# An antibody Fv against an archaeal HicA toxin

The starting design is an antibody Fv whose heavy chain (HC) and light chain (LC) both rest against the target, an archaeal HicA family toxin from a type II toxin-antitoxin system. Every structure and effect described here comes from computation, not measurement.

Starting design: VH: QVQLVQSGAEVKKPGASVKVSCKAFGYLFGADYFHWVRQAPGQGLEWVGWIDFFKGETNYAQKFQGRVTMTRDTSISTAYMELSRLRSDDTAVYYCARAFGNLRILLIWGQGTMVTVSS VL: DIQMTQSPSSVSASVGDRVTIACRASESIERPLNWYQQRPGKAPQLLIYAASILRSGVPSRFSGSGSGTDFTLTINSLQPEDFATYYCQQGYDEPVTFGGGTKLEIK

Target: MKLPQVSSHTLIKKFKRIGYQDAPFQGKGSHVALFKDADGTKLLVIIPKRDPIPIGTLMSIMKQARMERDEFYLFLTS

The two are predicted to dock like this:
Amino acid sequence: MKLPQVSSHTLIKKFKRIGYQDAPFQGKGSHVALFKDADGTKLLVIIPKRDPIPIGTLMSIMKQARMERDEFYLFLTS
Amino acid sequence: QVQLVQSGAEVKKPGASVKVSCKAFGYLFGADYFHWVRQAPGQGLEWVGWIDFFKGETNYAQKFQGRVTMTRDTSISTAYMELSRLRSDDTAVYYCARAFGNLRILLIWGQGTMVTVSS
Amino acid sequence: DIQMTQSPSSVSASVGDRVTIACRASESIERPLNWYQQRPGKAPQLLIYAASILRSGVPSRFSGSGSGTDFTLTINSLQPEDFATYYCQQGYDEPVTFGGGTKLEIK
Repeated sequence: MKLPQVSSHTLIKKFKRIGYQDAPFQGKGSHVALFKDADGTKLLVIIPKRDPIPIGTLMSIMKQARMERDEFYLFLTS
Repeated sequence: QVQLVQSGAEVKKPGASVKVSCKAFGYLFGADYFHWVRQAPGQGLEWVGWIDFFKGETNYAQKFQGRVTMTRDTSISTAYMELSRLRSDDTAVYYCARAFGNLRILLIWGQGTMVTVSS
Repeated sequence: DIQMTQSPSSVSASVGDRVTIACRASESIERPLNWYQQRPGKAPQLLIYAASILRSGVPSRFSGSGSGTDFTLTINSLQPEDFATYYCQQGYDEPVTFGGGTKLEIK
């Protein structure tokens, strides 16, 4: 099953809907860092400002968010 | 990998209550609905209801309205289902299952909890 | 409430056979139709969601099709591990409802 193409803007919005917020630190403007503290579990995802997001980068974001592939597919398409 | 581990088997008398727990390991992306589904011996699957794990909102099948209560403790990643005024036809394996959002896709299942109601 | 009707209720087949299981909804549910496999003594496991999307790790011999009211699960080249009970489930509306199941037995 292929992961769908997604824009960085759409992906950032989707992560914010599930409780991610802008990290307290940001590097240069080529990426957005999103942070979530879920009951002692600290999650950091790094999303490039690049459309479409390359598939290899989507896979890395999935792993940073600790999602399984089917969960991430449903997350992207809902 | 996410796992759902349920509490152990229970034997109850008619009129009693049972509370089954479902603990999530290997967590989490934050849009979780926990569904409860039961299966009487030799029978098919019957939906009991769901709880929105983070908001605490619930939805119960009409058959169970007034007898079922679903709760959760977010600090220990655990969902609960309590069924009161038990009858012999409540004898079943009770499963918890995790869905992403309100898509009603039961992606990850617990191992099941046998609840036996006998006089 | 949306009733889901599965047929057949049981089927006897040999390794290598092609098996088709039907699921019919009492009203249109568009595409939110999921299929589960339950091996004896085990919890159900999701095989297919949204009528035709295979869960990651499910062998390609499984396929799903349909929309609206009529849905099909197909198993090509049946394997020994496929002998189980299969359930369809609609995710379109609440209450969530399941088909009655199809028991697939070895001949």

Numbering is sequential along each chain and follows no antibody scheme.

The Fv centres on the target helix spanning R69 to F75. Target D70 hydrogen-bonds with LC Y49 and LC S56 and forms a salt bridge with LC R55, while target E71 pairs with HC R98. HC F100, L103, I105 and L107, all in CDR-H3, line this helix. On the flanks, HC F29 meets target K36, M67 and E71, and LC I53 meets target M1 and Y73.

Each variant is built on, and compared with, the best design so far, called the current lead.

## Both chains around the target helix

Q: Does HC F53P/F100Y make the association less stable?

A: Yes, it is predicted to become less stable. HC F53, in CDR-H2, has no lasting target contact, whereas HC F100 lies against target L74 and F75. The variant cannot be placed reliably on the target. A hydroxyl may suit that hydrophobic patch poorly, or proline may distort CDR-H2.

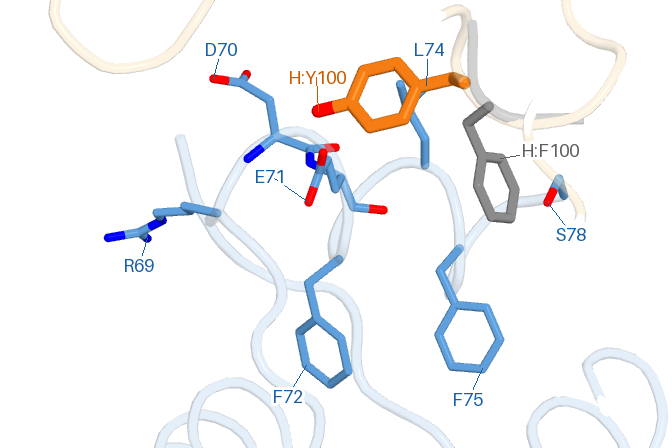
HC F100Y laid onto the earlier pose near target L74 and F75, with the old side chain gray, the new one orange and target residues blue. Throughout, dashed lines are the polar contacts of just the one model drawn; the discussion ignores those that don't recur across predictions.

Q: What is the expected effect of LC Y49V/R55K?

A: It is expected to diminish binding. Framework residue LC Y49 covers target D70, Y73 and L74, and LC R55, in CDR-L2, pairs with that aspartate. No dependable pose emerges. Lysine keeps the charge while valine lacks both ring and hydroxyl, which makes valine the likelier cause.

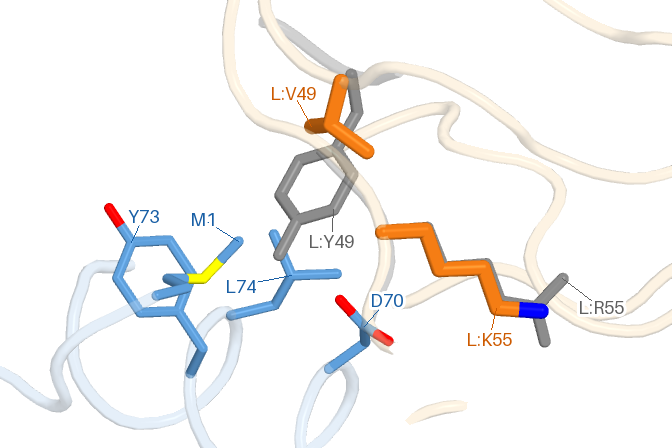
LC Y49V/R55K laid onto the earlier pose, with target M1, D70, Y73 and L74.

Q: Is HC L28P with LC R55L likely to harm binding?

A: Yes, it is predicted to be harmful. Leucine cannot reproduce the salt bridge from LC R55 to target D70. HC L28 makes no regular contact, but proline could reshape its loop, CDR-H1. With the new pose uncertain, either explanation is possible.

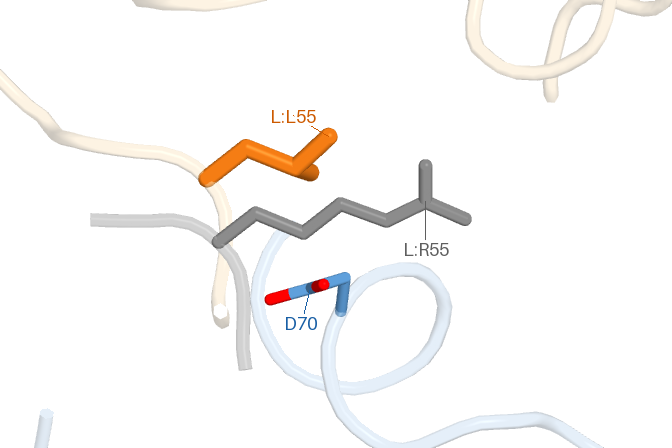
LC R55L beside target D70.

Q: Should HC G30Y/L107A be considered a gain-of-binding variant?

A: No, it loses predicted binding. HC G30, in CDR-H1, only grazes target K36, and HC L107 rests on target D70 and E71. The new contacts are unresolved. Tyrosine may crowd a place suited to glycine, and alanine may leave a gap.

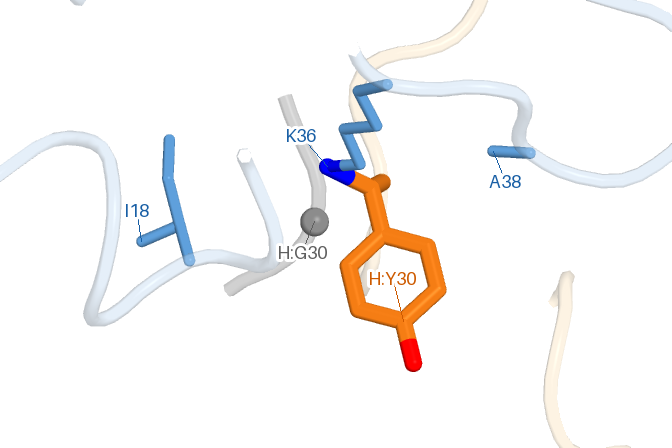
HC G30Y near target I18, K36 and A38.

Q: If the current lead acquires HC L103Y and LC Y49L, which way does binding move?

A: Downward, according to the prediction. HC L103 lies against target L74 and S78, and no trustworthy pose shows where tyrosine would go. Leucine at LC 49 cannot make the side-chain hydrogen bond to target D70, a plausible cost that this pair does not isolate.

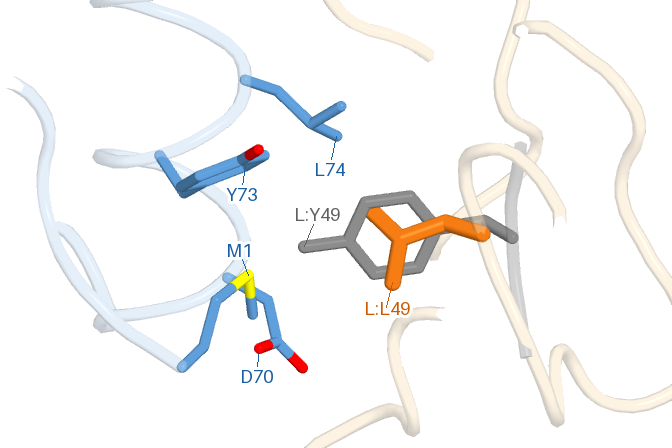
LC Y49L with target M1, D70, Y73 and L74.

## CDR-H3 and CDR-H1

Q: Does HC L107T make the association less stable?

A: No, the modelled association becomes far more stable, and this variant becomes the current lead. Leucine presses on target D70 and E71, whereas threonine just brushes target L74. Elsewhere, HC F29 gains target R66, HC F100 gains target M67, and LC S56 adds a hydrogen bond to target D70. HC F100 and I105 both release target L74. Withdrawing a hydrophobic side chain from the carboxylates may let the Fv settle differently, so the benefit need not come from threonine's own contacts.

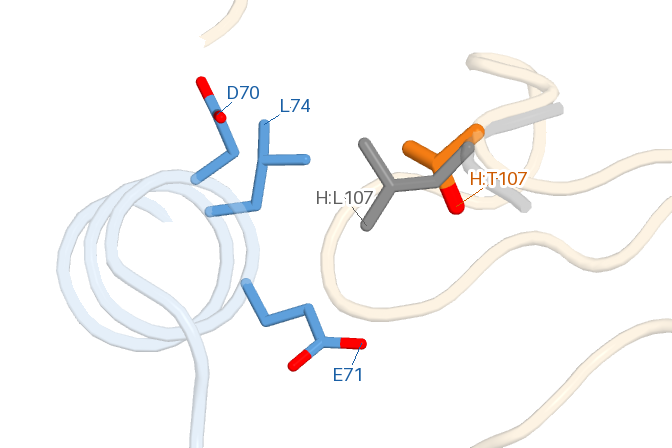
HC L107T with target D70, E71 and L74.

Q: In short, what should HC G101Y/I108Y do to binding?

A: It is expected to diminish binding greatly. In CDR-H3, HC G101 skims target L74, F75 and S78, and HC I108 skims target E71. The variant finds no convincing placement, perhaps because the rings need more room than the loop offers.

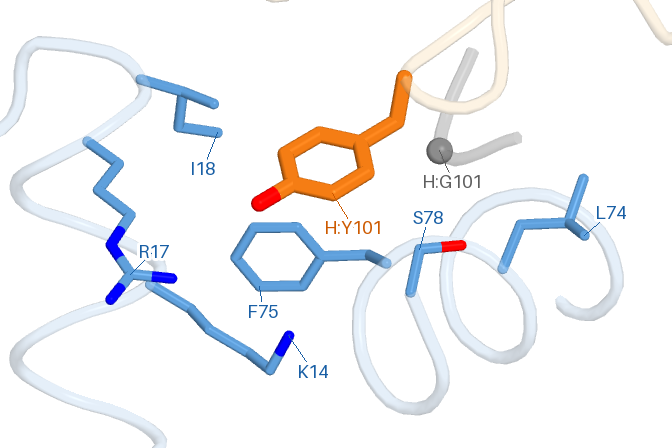
HC G101Y near target R17, I18, L74, F75 and S78.

Q: Is HC G30F likely to harm binding?

A: Yes, the predicted harm is large. The glycine makes only glancing contact with target I18 and K36, and with phenylalanine the pose becomes unreliable. This lone substitution suggests that CDR-H1 needs glycine's small size or backbone freedom here.

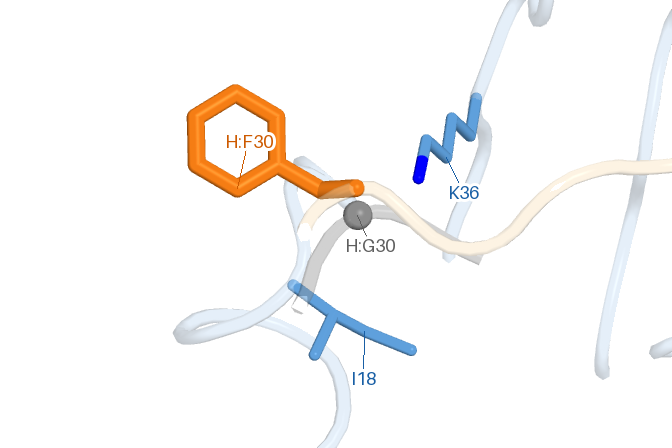
HC G30F near target I18 and K36.

Q: Does HC A31L/L103V count as a gain-of-binding variant?

A: Yes, it gains predicted binding, and both substitutions join the current lead. In CDR-H1, alanine hardly reaches target I18, while the longer leucine packs against it. HC 103 now has no lasting contact as either leucine or valine. The added hydrophobic packing is the natural explanation, though neither substitution is tested alone.

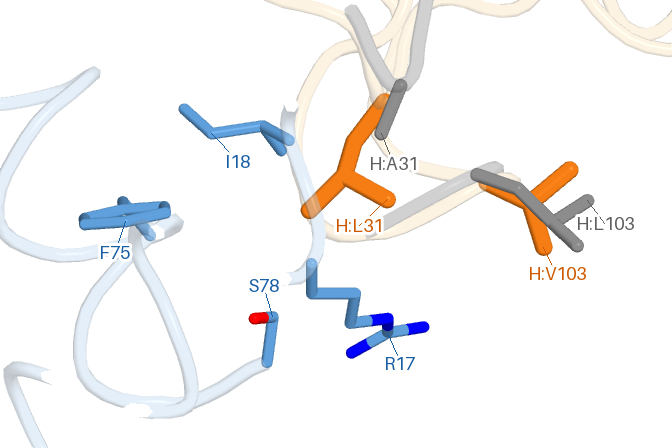
HC A31L/L103V with target R17, I18, F75 and S78.

## The aromatic contacts and their neighbours

Q: Where does binding go if the current lead takes on LC Y49A?

A: It is predicted to fall steeply. Alanine has neither the hydroxyl that bonds to target D70 nor the ring that covers target Y73 and L74, and no reliable pose remains. Here the loss traces to replacing the tyrosine alone.

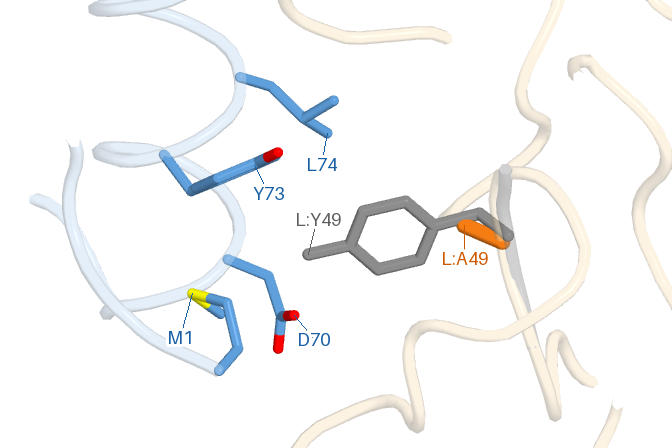
LC Y49A laid onto the earlier pose, with target M1, D70, Y73 and L74.

Q: Does HC F29Y/L31I destabilize the association?

A: Yes, it is computed to be far less stable. HC F29 nestles against target R66, M67 and E71 and has a backbone hydrogen bond to target K36, while HC L31 rests on target I18. The new contacts are uncertain. Burying a hydroxyl may be costly, or isoleucine's branch near the backbone may fit poorly.

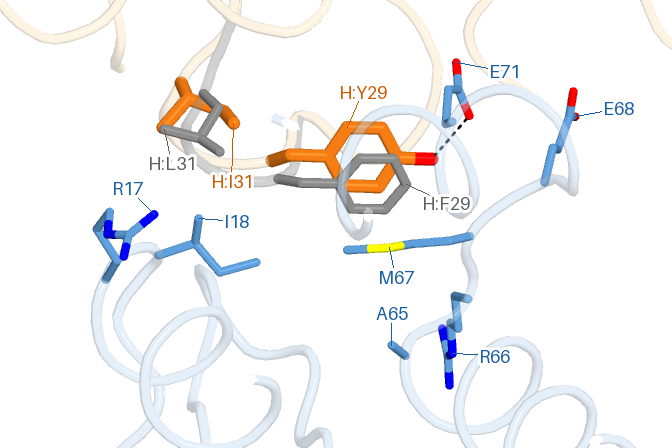
HC F29Y/L31I with target I18, R66, M67 and E71.

Q: What effect is expected from HC F29W/F100V?

A: Binding is expected to diminish sharply. Both phenylalanines touch target M67 and E71, and HC F100 also reaches target F75. No clear pose results. Tryptophan may overfill this shared site, and valine may underfill it.

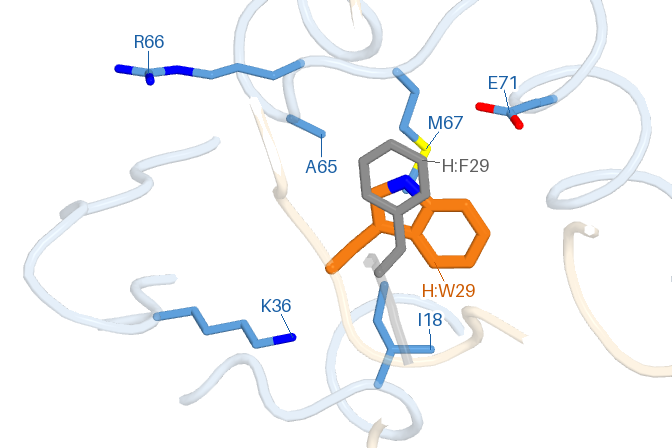
HC F29W among target K36, R66, M67 and E71.

Q: Is LC Y49L/R55K likely to be harmful?

A: Yes, it is predicted to be very harmful. Leucine touches target M1 and Y73 but gives up tyrosine's hydrogen bond to target D70 and its packing on target D70 and L74. HC F100 also loses target M67. Lysine forms a salt bridge with target D70, which the arginine by now only grazes, but this apparently cannot compensate.

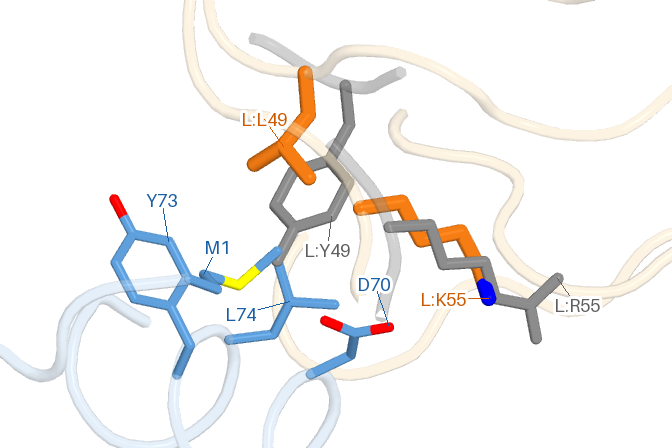
LC Y49L/R55K with target M1, D70, Y73 and L74.

Q: Is HC G101W with LC Y49R a gain-of-binding variant?

A: No, the predicted loss of binding is large. Tryptophan replaces a glycine that skims target L74 and S78, and may not fit. Arginine could in principle pair with target D70, but may cover target Y73 and L74 less well than tyrosine. The pose is too doubtful to check either idea.

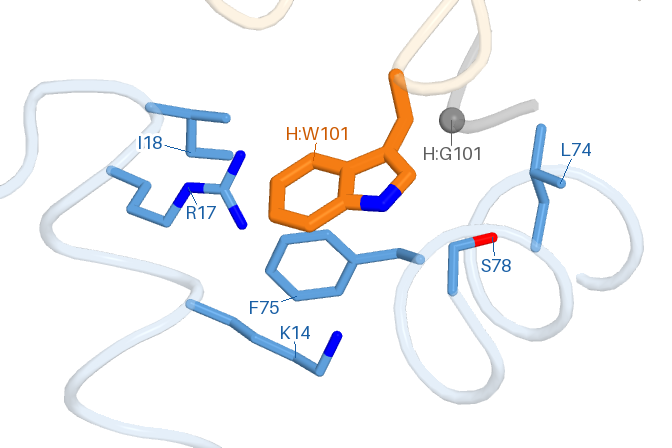
HC G101W near target R17, I18, L74, F75 and S78.

## CDR-L2 and the heavy-chain loops

Q: Suppose the current lead acquires LC I53H/S56K: which way does binding move?

A: Predicted binding moves downward. Histidine keeps isoleucine's packing on target Y73 and adds a hydrogen bond there, but loses target M1. Lysine retains the backbone hydrogen bond to target D70 but loses serine's additional one. It also lies along target R69, to which LC L54 gains a backbone hydrogen bond. The new contacts seem not to repay those lost, and like charges may repel.

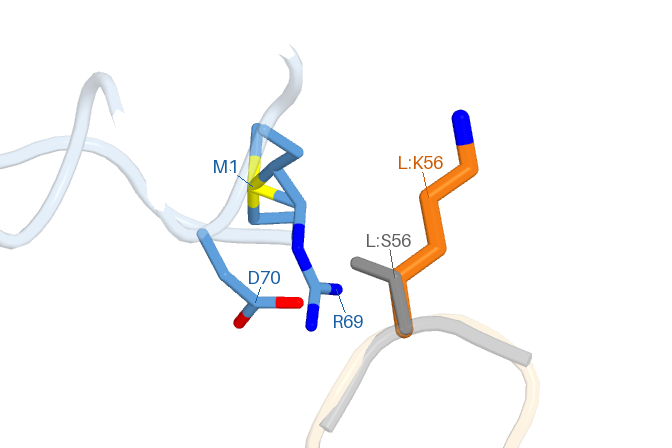
LC S56K with target M1, R69 and D70.

Q: Does HC T107L with LC R55K make the association less stable?

A: No, it is predicted to become more stable, and the current lead takes both substitutions. The restored leucine packs against target L74, which threonine only brushes, instead of against target D70 and E71 as it does in the starting design. At LC 55, both arginine and lysine merely graze target D70. Leucine may help now because it has a hydrophobic partner, though the two effects cannot be separated.

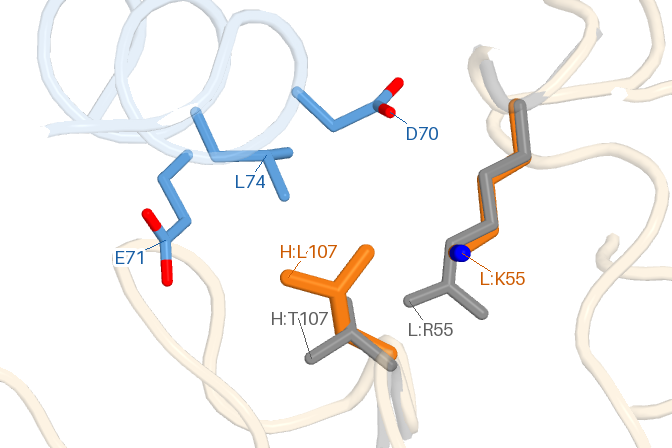
HC T107L and LC R55K with target D70, E71 and L74.

Q: Briefly, what is the expected effect of HC F100N with LC S56K?

A: Binding is expected to diminish greatly. HC F100 packs against target M67, E71 and F75, whereas asparagine scarcely reaches target E71 and L74. Lysine again trades serine's additional hydrogen bond to target D70 for contact with target R69, and HC F29 loses target R66. Losing the ring plausibly contributes, but its share is unknown.

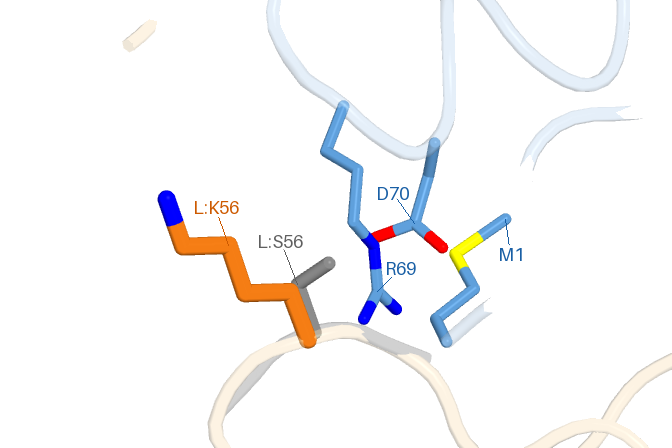
LC S56K beside target M1, R69 and D70.

Q: Is HC L31I with LC S56Y likely to harm binding?

A: Yes, harm is predicted. HC L31 now touches target I18 and F75, and isoleucine keeps only the former. Tyrosine leans on target R69 and preserves only the backbone hydrogen bond to target D70. HC F29 also loses target E71, so the cost may be spread over both chains.

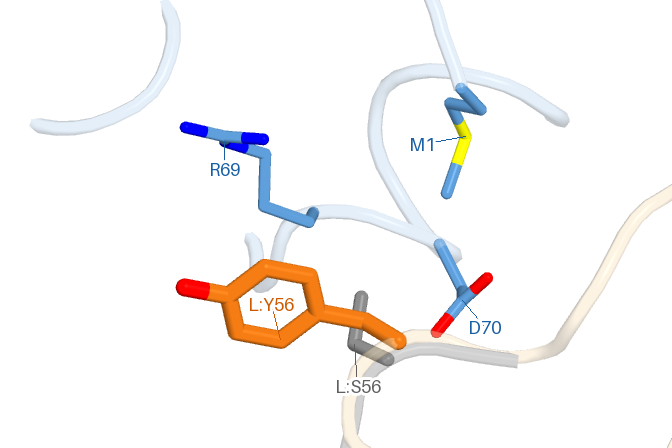
LC S56Y with target M1, R69 and D70.

## The whole interface

The best design carries HC A31L/L103V and LC R55K, with HC 107 back to leucine. Its modelled interface is confident, and it is predicted to bind far better than the starting design.

Final design: VH: QVQLVQSGAEVKKPGASVKVSCKAFGYLFGLDYFHWVRQAPGQGLEWVGWIDFFKGETNYAQKFQGRVTMTRDTSISTAYMELSRLRSDDTAVYYCARAFGNVRILLIWGQGTMVTVSS VL: DIQMTQSPSSVSASVGDRVTIACRASESIERPLNWYQQRPGKAPQLLIYAASILKSGVPSRFSGSGSGTDFTLTINSLQPEDFATYYCQQGYDEPVTFGGGTKLEIK

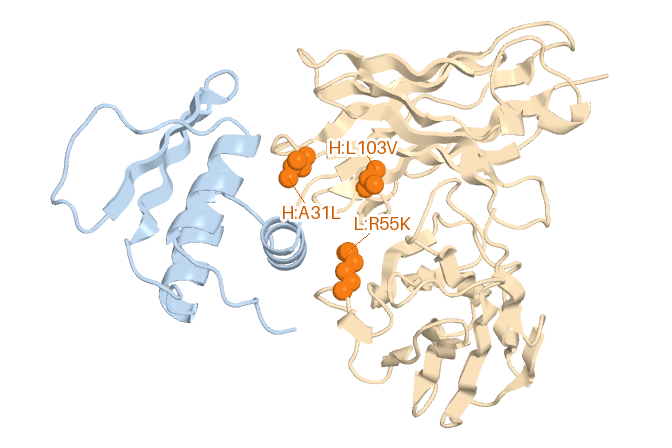
The final complex, with the target pale blue, the binder pale orange and side chains that differ from the start as orange spheres.

On the light chain, the predictions favor hydroxyl-bearing side chains around target D70. LC Y49 bonds to it while covering target Y73 and L74, and LC S56 makes a hydrogen bond that lysine and tyrosine at that position do not. Hydrophobic LC I53 covers target M1 and Y73. A salt bridge from LC 55 appears dispensable, although every lead keeps a positive charge there.

On the heavy chain, they favor phenylalanine at HC 29 and 100 around target M67, leucine at HC 31 against target I18 and F75, and leucine at HC 107 when it meets target L74. HC R98 pairs with target E71 and HC Q1 touches target E68, but neither is varied.

The predictions argue against bulky replacements for HC G30 or G101, against replacing the aromatic contacts even with close relatives, and against seating HC L107 on the target's acidic pair. Much of this rests on paired substitutions, so the firmest evidence concerns LC 49, HC 30 and HC 107, each of which is also changed alone.